# Mutating a minibinder against UPF0102 protein ILP22_09495

The target is UPF0102 protein ILP22_09495 from Oscillospiraceae, or possibly one domain of it.

Target sequence: MNKYGYGTSGSGGMNELSRRDLGGKGEDAVCSYIEKYGYRVIARNFICPRGEIDIIAENDDTVAFIEVKSRKENCVVSGIDSVGSTKKKRIIRTAAWYSYRYPLEKQPRFDIAEVILKNDIPAAIRYYKGAFDMTDCGIMLSFR

Starting binder: MDPLLTEEEVEARVARSRENMKKYPEIAEKELSKMSPEEREAKKPLYEKKVEKYLKYKKKQIAYVKRLVKR

Predicted complex (target, then binder):
Amino acid sequence: MNKYGYGTSGSGGMNELSRRDLGGKGEDAVCSYIEKYGYRVIARNFICPRGEIDIIAENDDTVAFIEVKSRKENCVVSGIDSVGSTKKKRIIRTAAWYSYRYPLEKQPRFDIAEVILKNDIPAAIRYYKGAFDMTDCGIMLSFR
Amino acid sequence: MDPLLTEEEVEARVARSRENMKKYPEIAEKELSKMSPEEREAKKPLYEKKVEKYLKYKKKQIAYVKRLVKR
Repeated sequence: MNKYGYGTSGSGGMNELSRRDLGGKGEDAVCSYIEKYGYRVIARNFICPRGEIDIIAENDDTVAFIEVKSRKENCVVSGIDSVGSTKKKRIIRTAAWYSYRYPLEKQPRFDIAEVILKNDIPAAIRYYKGAFDMTDCGIMLSFR
Repeated sequence: MDPLLTEEEVEARVARSRENMKKYPEIAEKELSKMSPEEREAKKPLYEKKVEKYLKYKKKQIAYVKRLVKR
């Protein structure tokens, strides 16, 4: 009884489409969040042959390369560990590609923004400044 | 709002940052070593300044992370 009142209405492909929508809503929430802290968004969903970066933003002295991770309200683990080493390397290589095209004048930083969802709506953000570093891949980014 | 971190999380991030502070000058030297002697001498001051800025930034990052510890 209890299971069919819930399972019938909740078991469809809605979850898969909601995950794509949740990704977009999560990124929107992160952009609003960092803008309150004085960042200006330079690019979203930057894609190159090396990979992709969800958000690139800057303030007066920093360029932040931001990975957005959405999680349900019952989050279990630190957001720092939510991005594996393979993904971190891909993000760093993408930022290196970006810096070759657009040489950086500001200090680069790699951040993780964890979006906590409640009923498929962004409810909180856990933002980890400098969660990883380009030095982790043995490289320097291009500067002027 | 940056979240508070456990002591273990803070220690891990600080340790990684300190390791990267050791690695970054080595990476800069490796890049310089690929240049001709003339180019190396011309660019060495620029790379030394970049290393100085990076180390200063990482020291500030370490201090920041240490302030995020849970009680």

The 71-residue binder lays two helices against the target's C-terminal region, chiefly Lys129 to Phe143, while its N-terminal loop reaches target Tyr33 and the strand at Arg126 to Tyr128. All structures and outcomes here are computed, not measured. Each mutant is made from, and compared with, the best binder so far, called the working design.

## Glu9His + Arg13Trp

Problem: In helix 1, binder Glu9 has no lasting target contact, while Arg13 touches target Ile80 and hydrogen-bonds to the backbone of Lys129 and Gly130. How do histidine and tryptophan fare?

Solution: The mutant ranks far lower and cannot be placed reliably. Tryptophan probably cannot reproduce arginine's backbone bonds, though His9 may contribute.

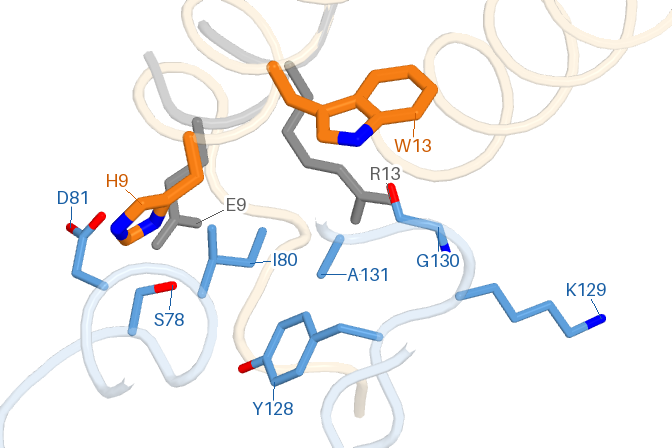
Arg13Trp and Glu9His overlaid on the earlier pose near target Ile80, Lys129 and Gly130, with old side chains gray, new ones orange and target residues blue. Only one of the repeated predictions is pictured each time, with dashes for its possible hydrogen bonds; some don't hold up in repeat predictions, and the text doesn't count them.

## Glu31Tyr + Tyr64Arg

Problem: Binder Glu31 (helix 1) rests against target Met140, and Tyr64 (helix 2) against target Lys129. What follows from these swaps?

Solution: Predicted affinity is higher, and this becomes the working design. Tyr31 keeps the Met140 contact and bonds to its backbone; Arg64 bonds to the backbone of Lys129 despite their like charges. A ring plausibly suits greasy methionine better than a carboxylate does, but either mutation could be responsible.

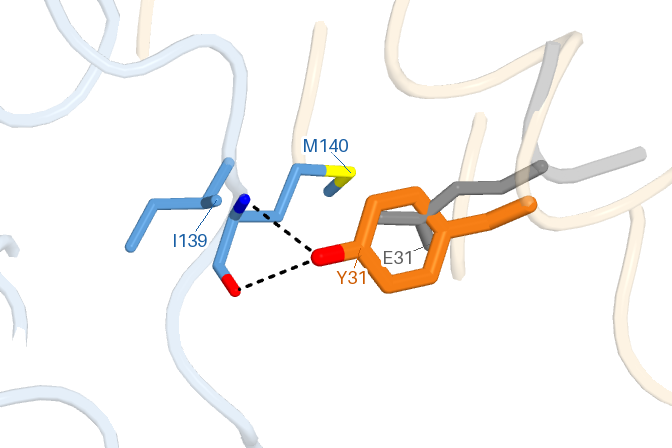
Glu31Tyr beside target Ile139 and Met140.

## Tyr54Phe + Arg64Tyr

Problem: Binder Tyr54 (helix 2) hydrogen-bonds to target Asp133 and Thr135 and touches Met134; Arg64 bonds to target Lys129's backbone. What if one loses its hydroxyl and the other reverts?

Solution: The pair is predicted to weaken binding greatly. Both rings make contact, but neither position keeps its hydrogen bonds, suggesting that contact alone is insufficient.

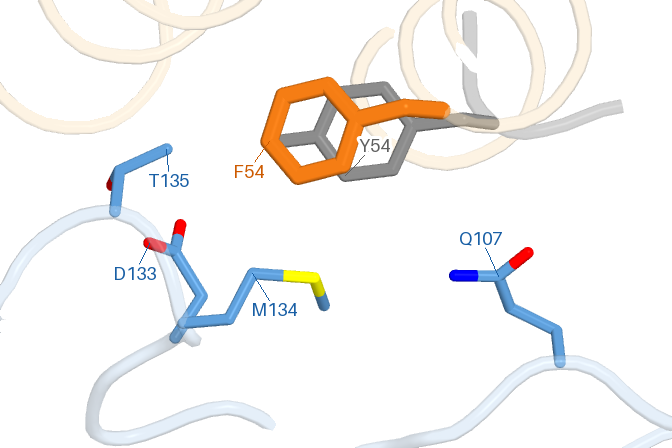
Tyr54Phe with target Asp133, Met134 and Thr135.

## Tyr47Asp + Tyr54Leu

Problem: In helix 2, binder Tyr47 lies against target Met140 and Phe143, while Tyr54 bonds to target Asp133 and Thr135. Do smaller residues suit these sites?

Solution: This mutant ranks much lower, with no dependable binding geometry. Aspartate likely suits the nonpolar patch poorly, and leucine's side chain cannot hydrogen-bond.

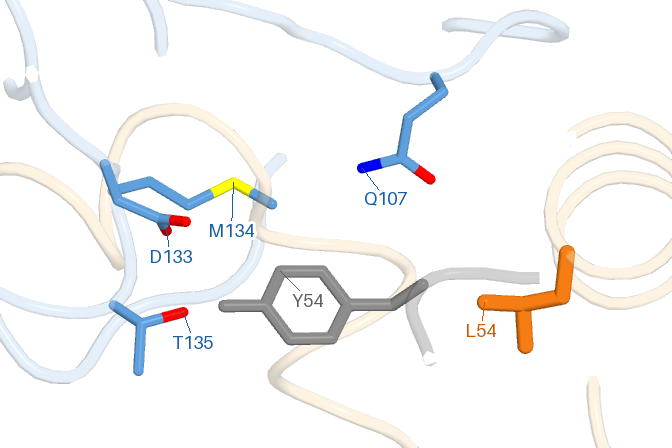
Tyr54Leu superposed on the earlier pose, near target Asp133, Met134 and Thr135.

## Arg13Leu + Ile27Met

Problem: Binder Arg13 bonds to the target backbone at Lys129 and Gly130; Ile27 (helix 1) meets target Thr135, Gly138 and Met140. How does this nonpolar pair compare?

Solution: Predicted binding is reduced. Met27 adds target Ile139 to its neighbours, but Leu13 loses steady contact, so the missing backbone bonds are the likelier cause.

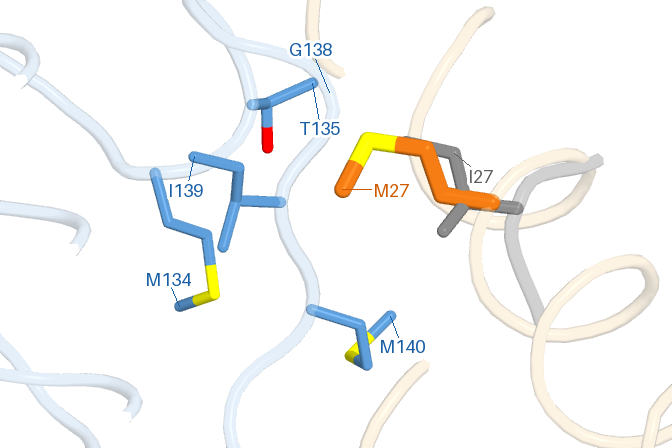
Ile27Met among target Thr135, Gly138, Ile139 and Met140.

## Lys50Asn + Tyr57Trp

Problem: In helix 2, binder Lys50 touches target Met140 and Phe143, and Tyr57 touches target Gln107. What happens when one shrinks and the other grows?

Solution: The change is predicted to strengthen binding and is carried forward. Asn50 retains only Phe143, while Trp57 spreads across target Asp61, Gln107 and Arg109 and hydrogen-bonds to Thr62. The broader ring may explain the gain, although it is not tested alone.

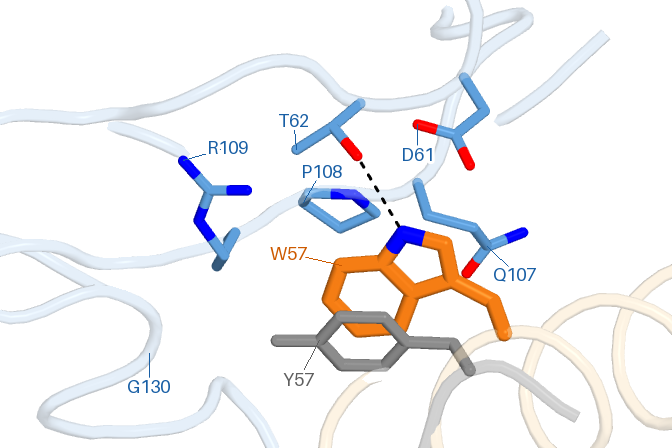
Tyr57Trp with target Asp61, Thr62, Gln107 and Arg109.

## Tyr24Ile + Tyr31His

Problem: In helix 1, binder Tyr24 covers target Met134, Thr135 and Met140; Tyr31 touches target Ile139 and bonds to Met140's backbone. What do isoleucine and histidine do here?

Solution: They are expected to hurt badly, and the model finds no trustworthy placement. Both are smaller than tyrosine and may leave the methionines poorly covered.

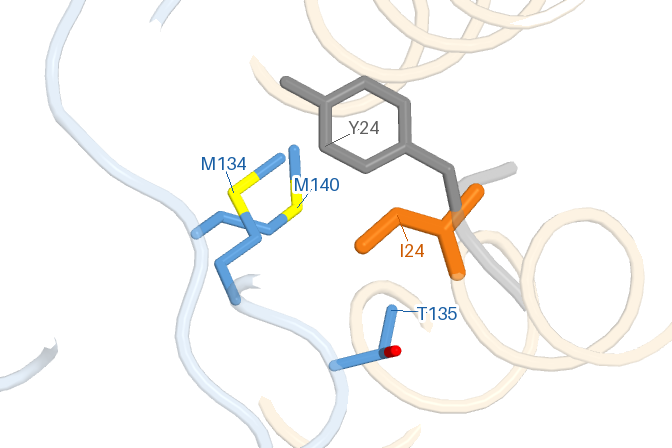
Tyr24Ile on the earlier pose, beside target Met134, Thr135 and Met140.

## Asp2Glu + Asn20Gln

Problem: Binder Asp2, in the N-terminal loop, touches target Lys129; Asn20 (helix 1) touches target Asp133 and bonds to Thr135. Does lengthening each by a methylene matter?

Solution: The mutant ranks higher and becomes the working design. Glu2 gains a hydrogen bond to Lys129's backbone, whereas Gln20 stays against Asp133 without the Thr135 bond. Glutamate's extra reach is a plausible, unisolated reason.

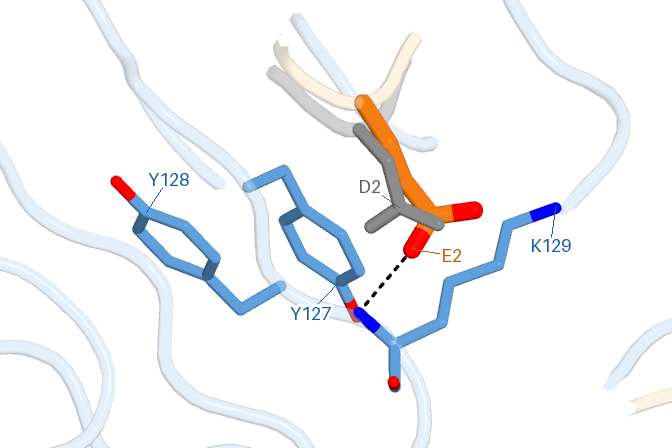
Asp2Glu beside target Tyr127, Tyr128 and Lys129.

## Met1Ile + Tyr24Ser

Problem: Binder Met1 nestles among target Tyr33, Ile34, Tyr37, Tyr39, Tyr127 and Lys129, and Tyr24 covers target Met134, Thr135 and Met140. What do these substitutions bring?

Solution: Predicted affinity is far lower. Ile1 misses Ile34 and Tyr39, Ser24 only grazes the target, and binder Tyr31 loses its bond to Met140. Lost nonpolar burial at either site could account for this.

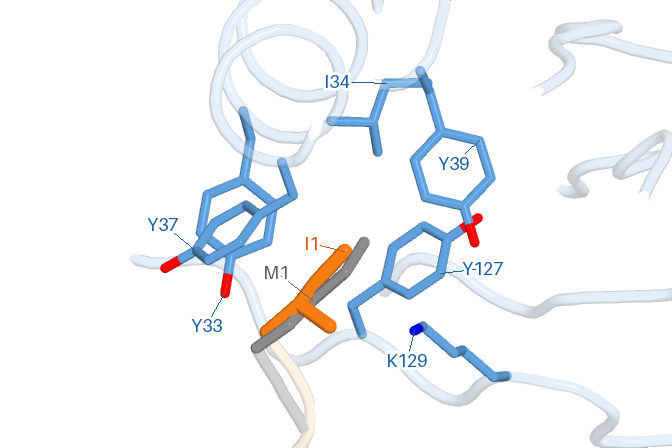
Met1Ile among target Tyr33, Ile34, Tyr37, Tyr39 and Tyr127.

## Asn50His + Tyr54Glu

Problem: Binder Asn50 touches target Phe143, while Tyr54 bonds to target Asp133 and touches Met134. How do histidine and glutamate compare?

Solution: The pair ranks lower. Both new residues hydrogen-bond to target Gln107, but the binder shifts and its Met1 leaves target Tyr33, Ile34 and Tyr37. Glu54 sits near Asp133, so repulsion may offset the new bonds.

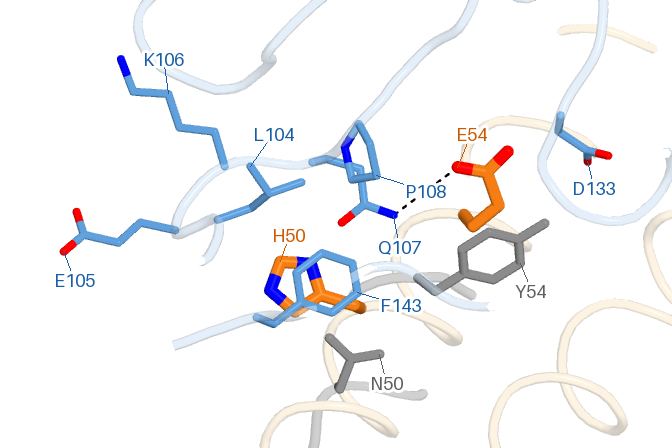
Asn50His and Tyr54Glu with target Gln107, Asp133 and Phe143.

## Tyr24Trp + Ile27Ser

Problem: Binder Tyr24 lies on target Met134, Thr135 and Met140, and Ile27 on target Thr135, Gly138 and Ile139. What comes of redistributing their bulk?

Solution: Predicted binding is sharply reduced. Trp24 reaches target Pro108 and Phe143 but leaves Thr135, and Ser27 hardly meets the target. The larger ring apparently cannot make up for isoleucine, and may itself fit poorly.

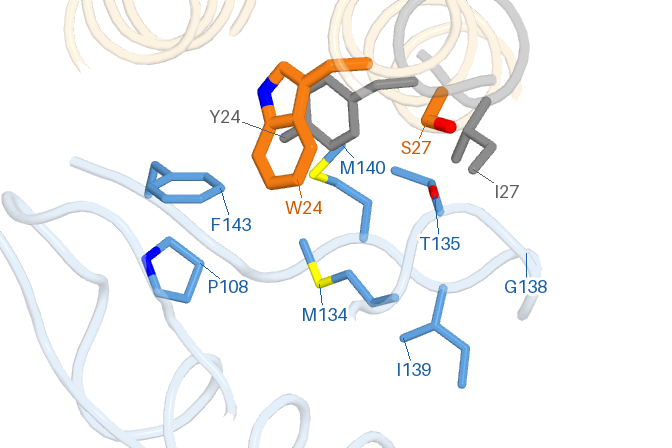
Tyr24Trp and Ile27Ser near target Pro108, Thr135, Met140 and Phe143.

## Glu2Tyr + Asn50Val

Problem: Binder Glu2 bonds to target Lys129's backbone, and Asn50 touches target Phe143. How do more hydrophobic residues perform?

Solution: A much lower affinity is predicted. Val50 adds target Met140, but Tyr2 touches Lys129 without bonding, and binder Arg13 loses target Ile80 and its own Lys129 bond. Weaker anchoring around Lys129 is a likely cause.

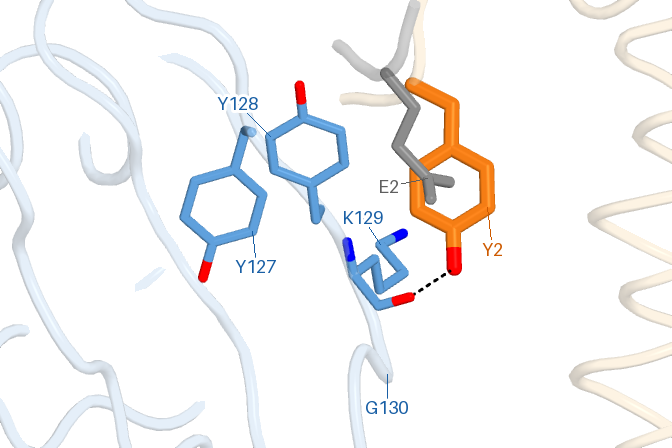
Glu2Tyr near target Tyr128, Lys129 and Gly130.

## Tyr47Ile + Tyr54Gly

Problem: Binder Tyr47 contacts target Met140 and Phe143, and Tyr54 engages target Asp133 and Met134. What is the effect of replacing both rings?

Solution: The mutant ranks far below the working design, and the pose moves. Ile47 keeps both partners while Gly54 has no stable contact, which points toward position 54; glycine may also loosen the helix.

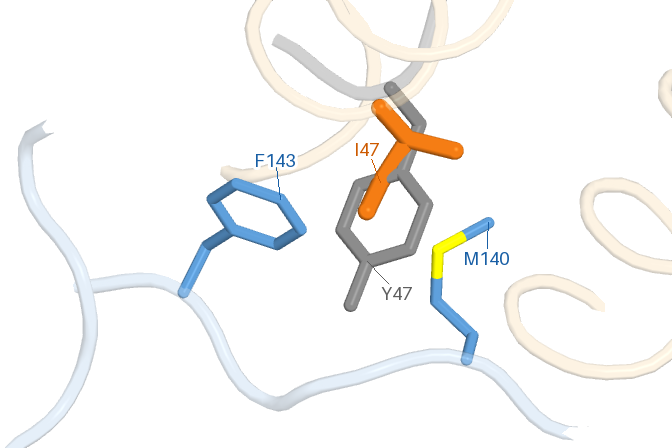
Tyr47Ile beside target Met140 and Phe143, with the old binder overlaid on the new pose.

## Glu2Asp + Leu46Phe

Problem: Binder Glu2 bonds to target Lys129's backbone, while Leu46 (helix 2) only brushes target Phe143. How do a shorter acid and a ring fare?

Solution: They are expected to hurt considerably. Asp2 trades the backbone bond for a salt bridge with Lys129, Phe46 finds no steady partner, and binder Arg13 leaves target Ile80. The backbone bond may matter more than the charge pair, though Phe46 could also be costly.

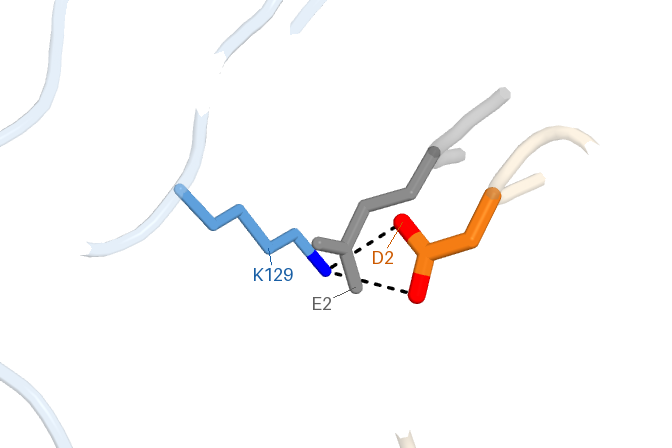
Glu2Asp beside target Lys129, with the old binder superposed on the new pose.

## Ile27Glu + Arg64Ser

Problem: Binder Ile27 touches target Thr135, Gly138 and Ile139, and Arg64 lies against the like-charged target Lys129. What results from these mutations?

Solution: Predicted binding is greatly reduced. Glu27 keeps only Gly138, Ser64 falls out of contact, and binder Tyr31 loses its bond to target Met140. Lost packing probably outweighs any relief from repulsion.

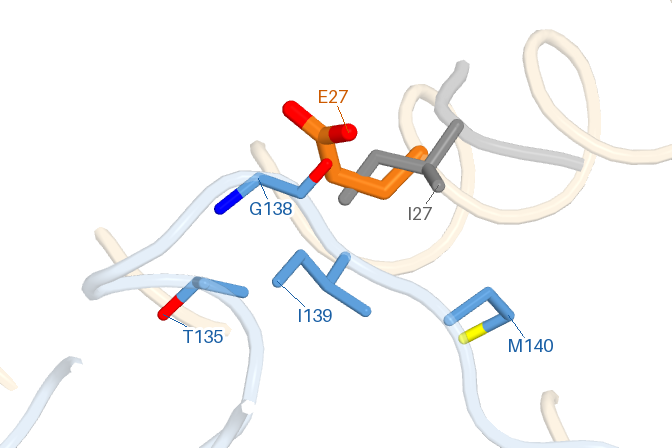
Ile27Glu with target Thr135, Gly138, Ile139 and Met140.

## Gln20Arg + Tyr47Glu

Problem: Binder Gln20 rests on target Asp133, and Tyr47 on target Met140 and Phe143. What happens when both become charged?

Solution: The mutant ranks much lower, and its placement is unreliable. Arginine might complement Asp133, but glutamate, like aspartate earlier, probably suits the nonpolar patch poorly.

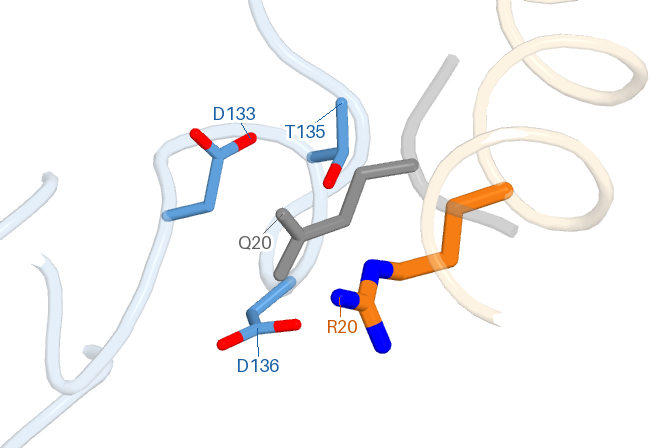
Gln20Arg overlaid on the earlier pose, near target Asp133, Thr135 and Asp136.

## What this target wants

The best design carries Asp2Glu + Asn20Gln + Glu31Tyr + Lys50Asn + Tyr57Trp + Tyr64Arg. It ranks far higher than the start, and its interface is predicted with confidence.

Final binder: MEPLLTEEEVEARVARSREQMKKYPEIAEKYLSKMSPEEREAKKPLYEKNVEKYLKWKKKQIARVKRLVKR

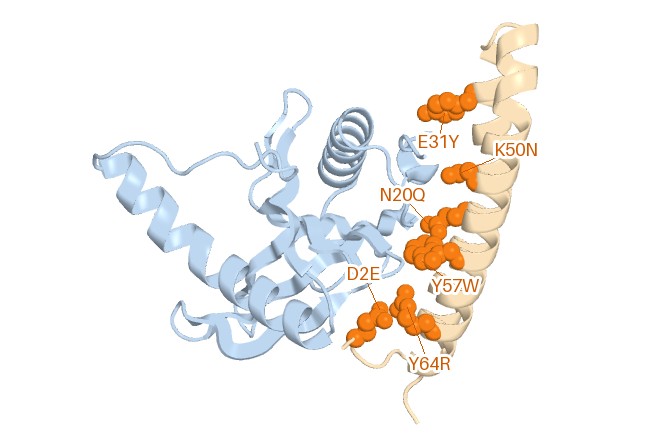
The final complex, target pale blue and binder pale orange, with side chains that differ from the start as orange spheres.

Because mutations come in pairs, single-position preferences are inferences. Over the target's Met134 to Phe143 stretch, the predictions favor substantial nonpolar cover from binder Tyr24, Ile27, Tyr31 and Tyr47. At binder position 54 they favor tyrosine, whose hydroxyl bonds to target Asp133, and at 57 a broad tryptophan against target Gln107 and Arg109. Neutral amides suit binder positions 20 and 50.

Around target Lys129, the predictions favor long side chains: binder Glu2 and Arg13 to reach its backbone, and Arg64 to lie alongside. Binder Met1 fills the neighbouring tyrosine-rich site.

They disfavor acids at binder positions 27, 47 and 54, smaller residues at 24, serine at 27, and replacements that give up the hydrogen bonds at 2, 13 or 54.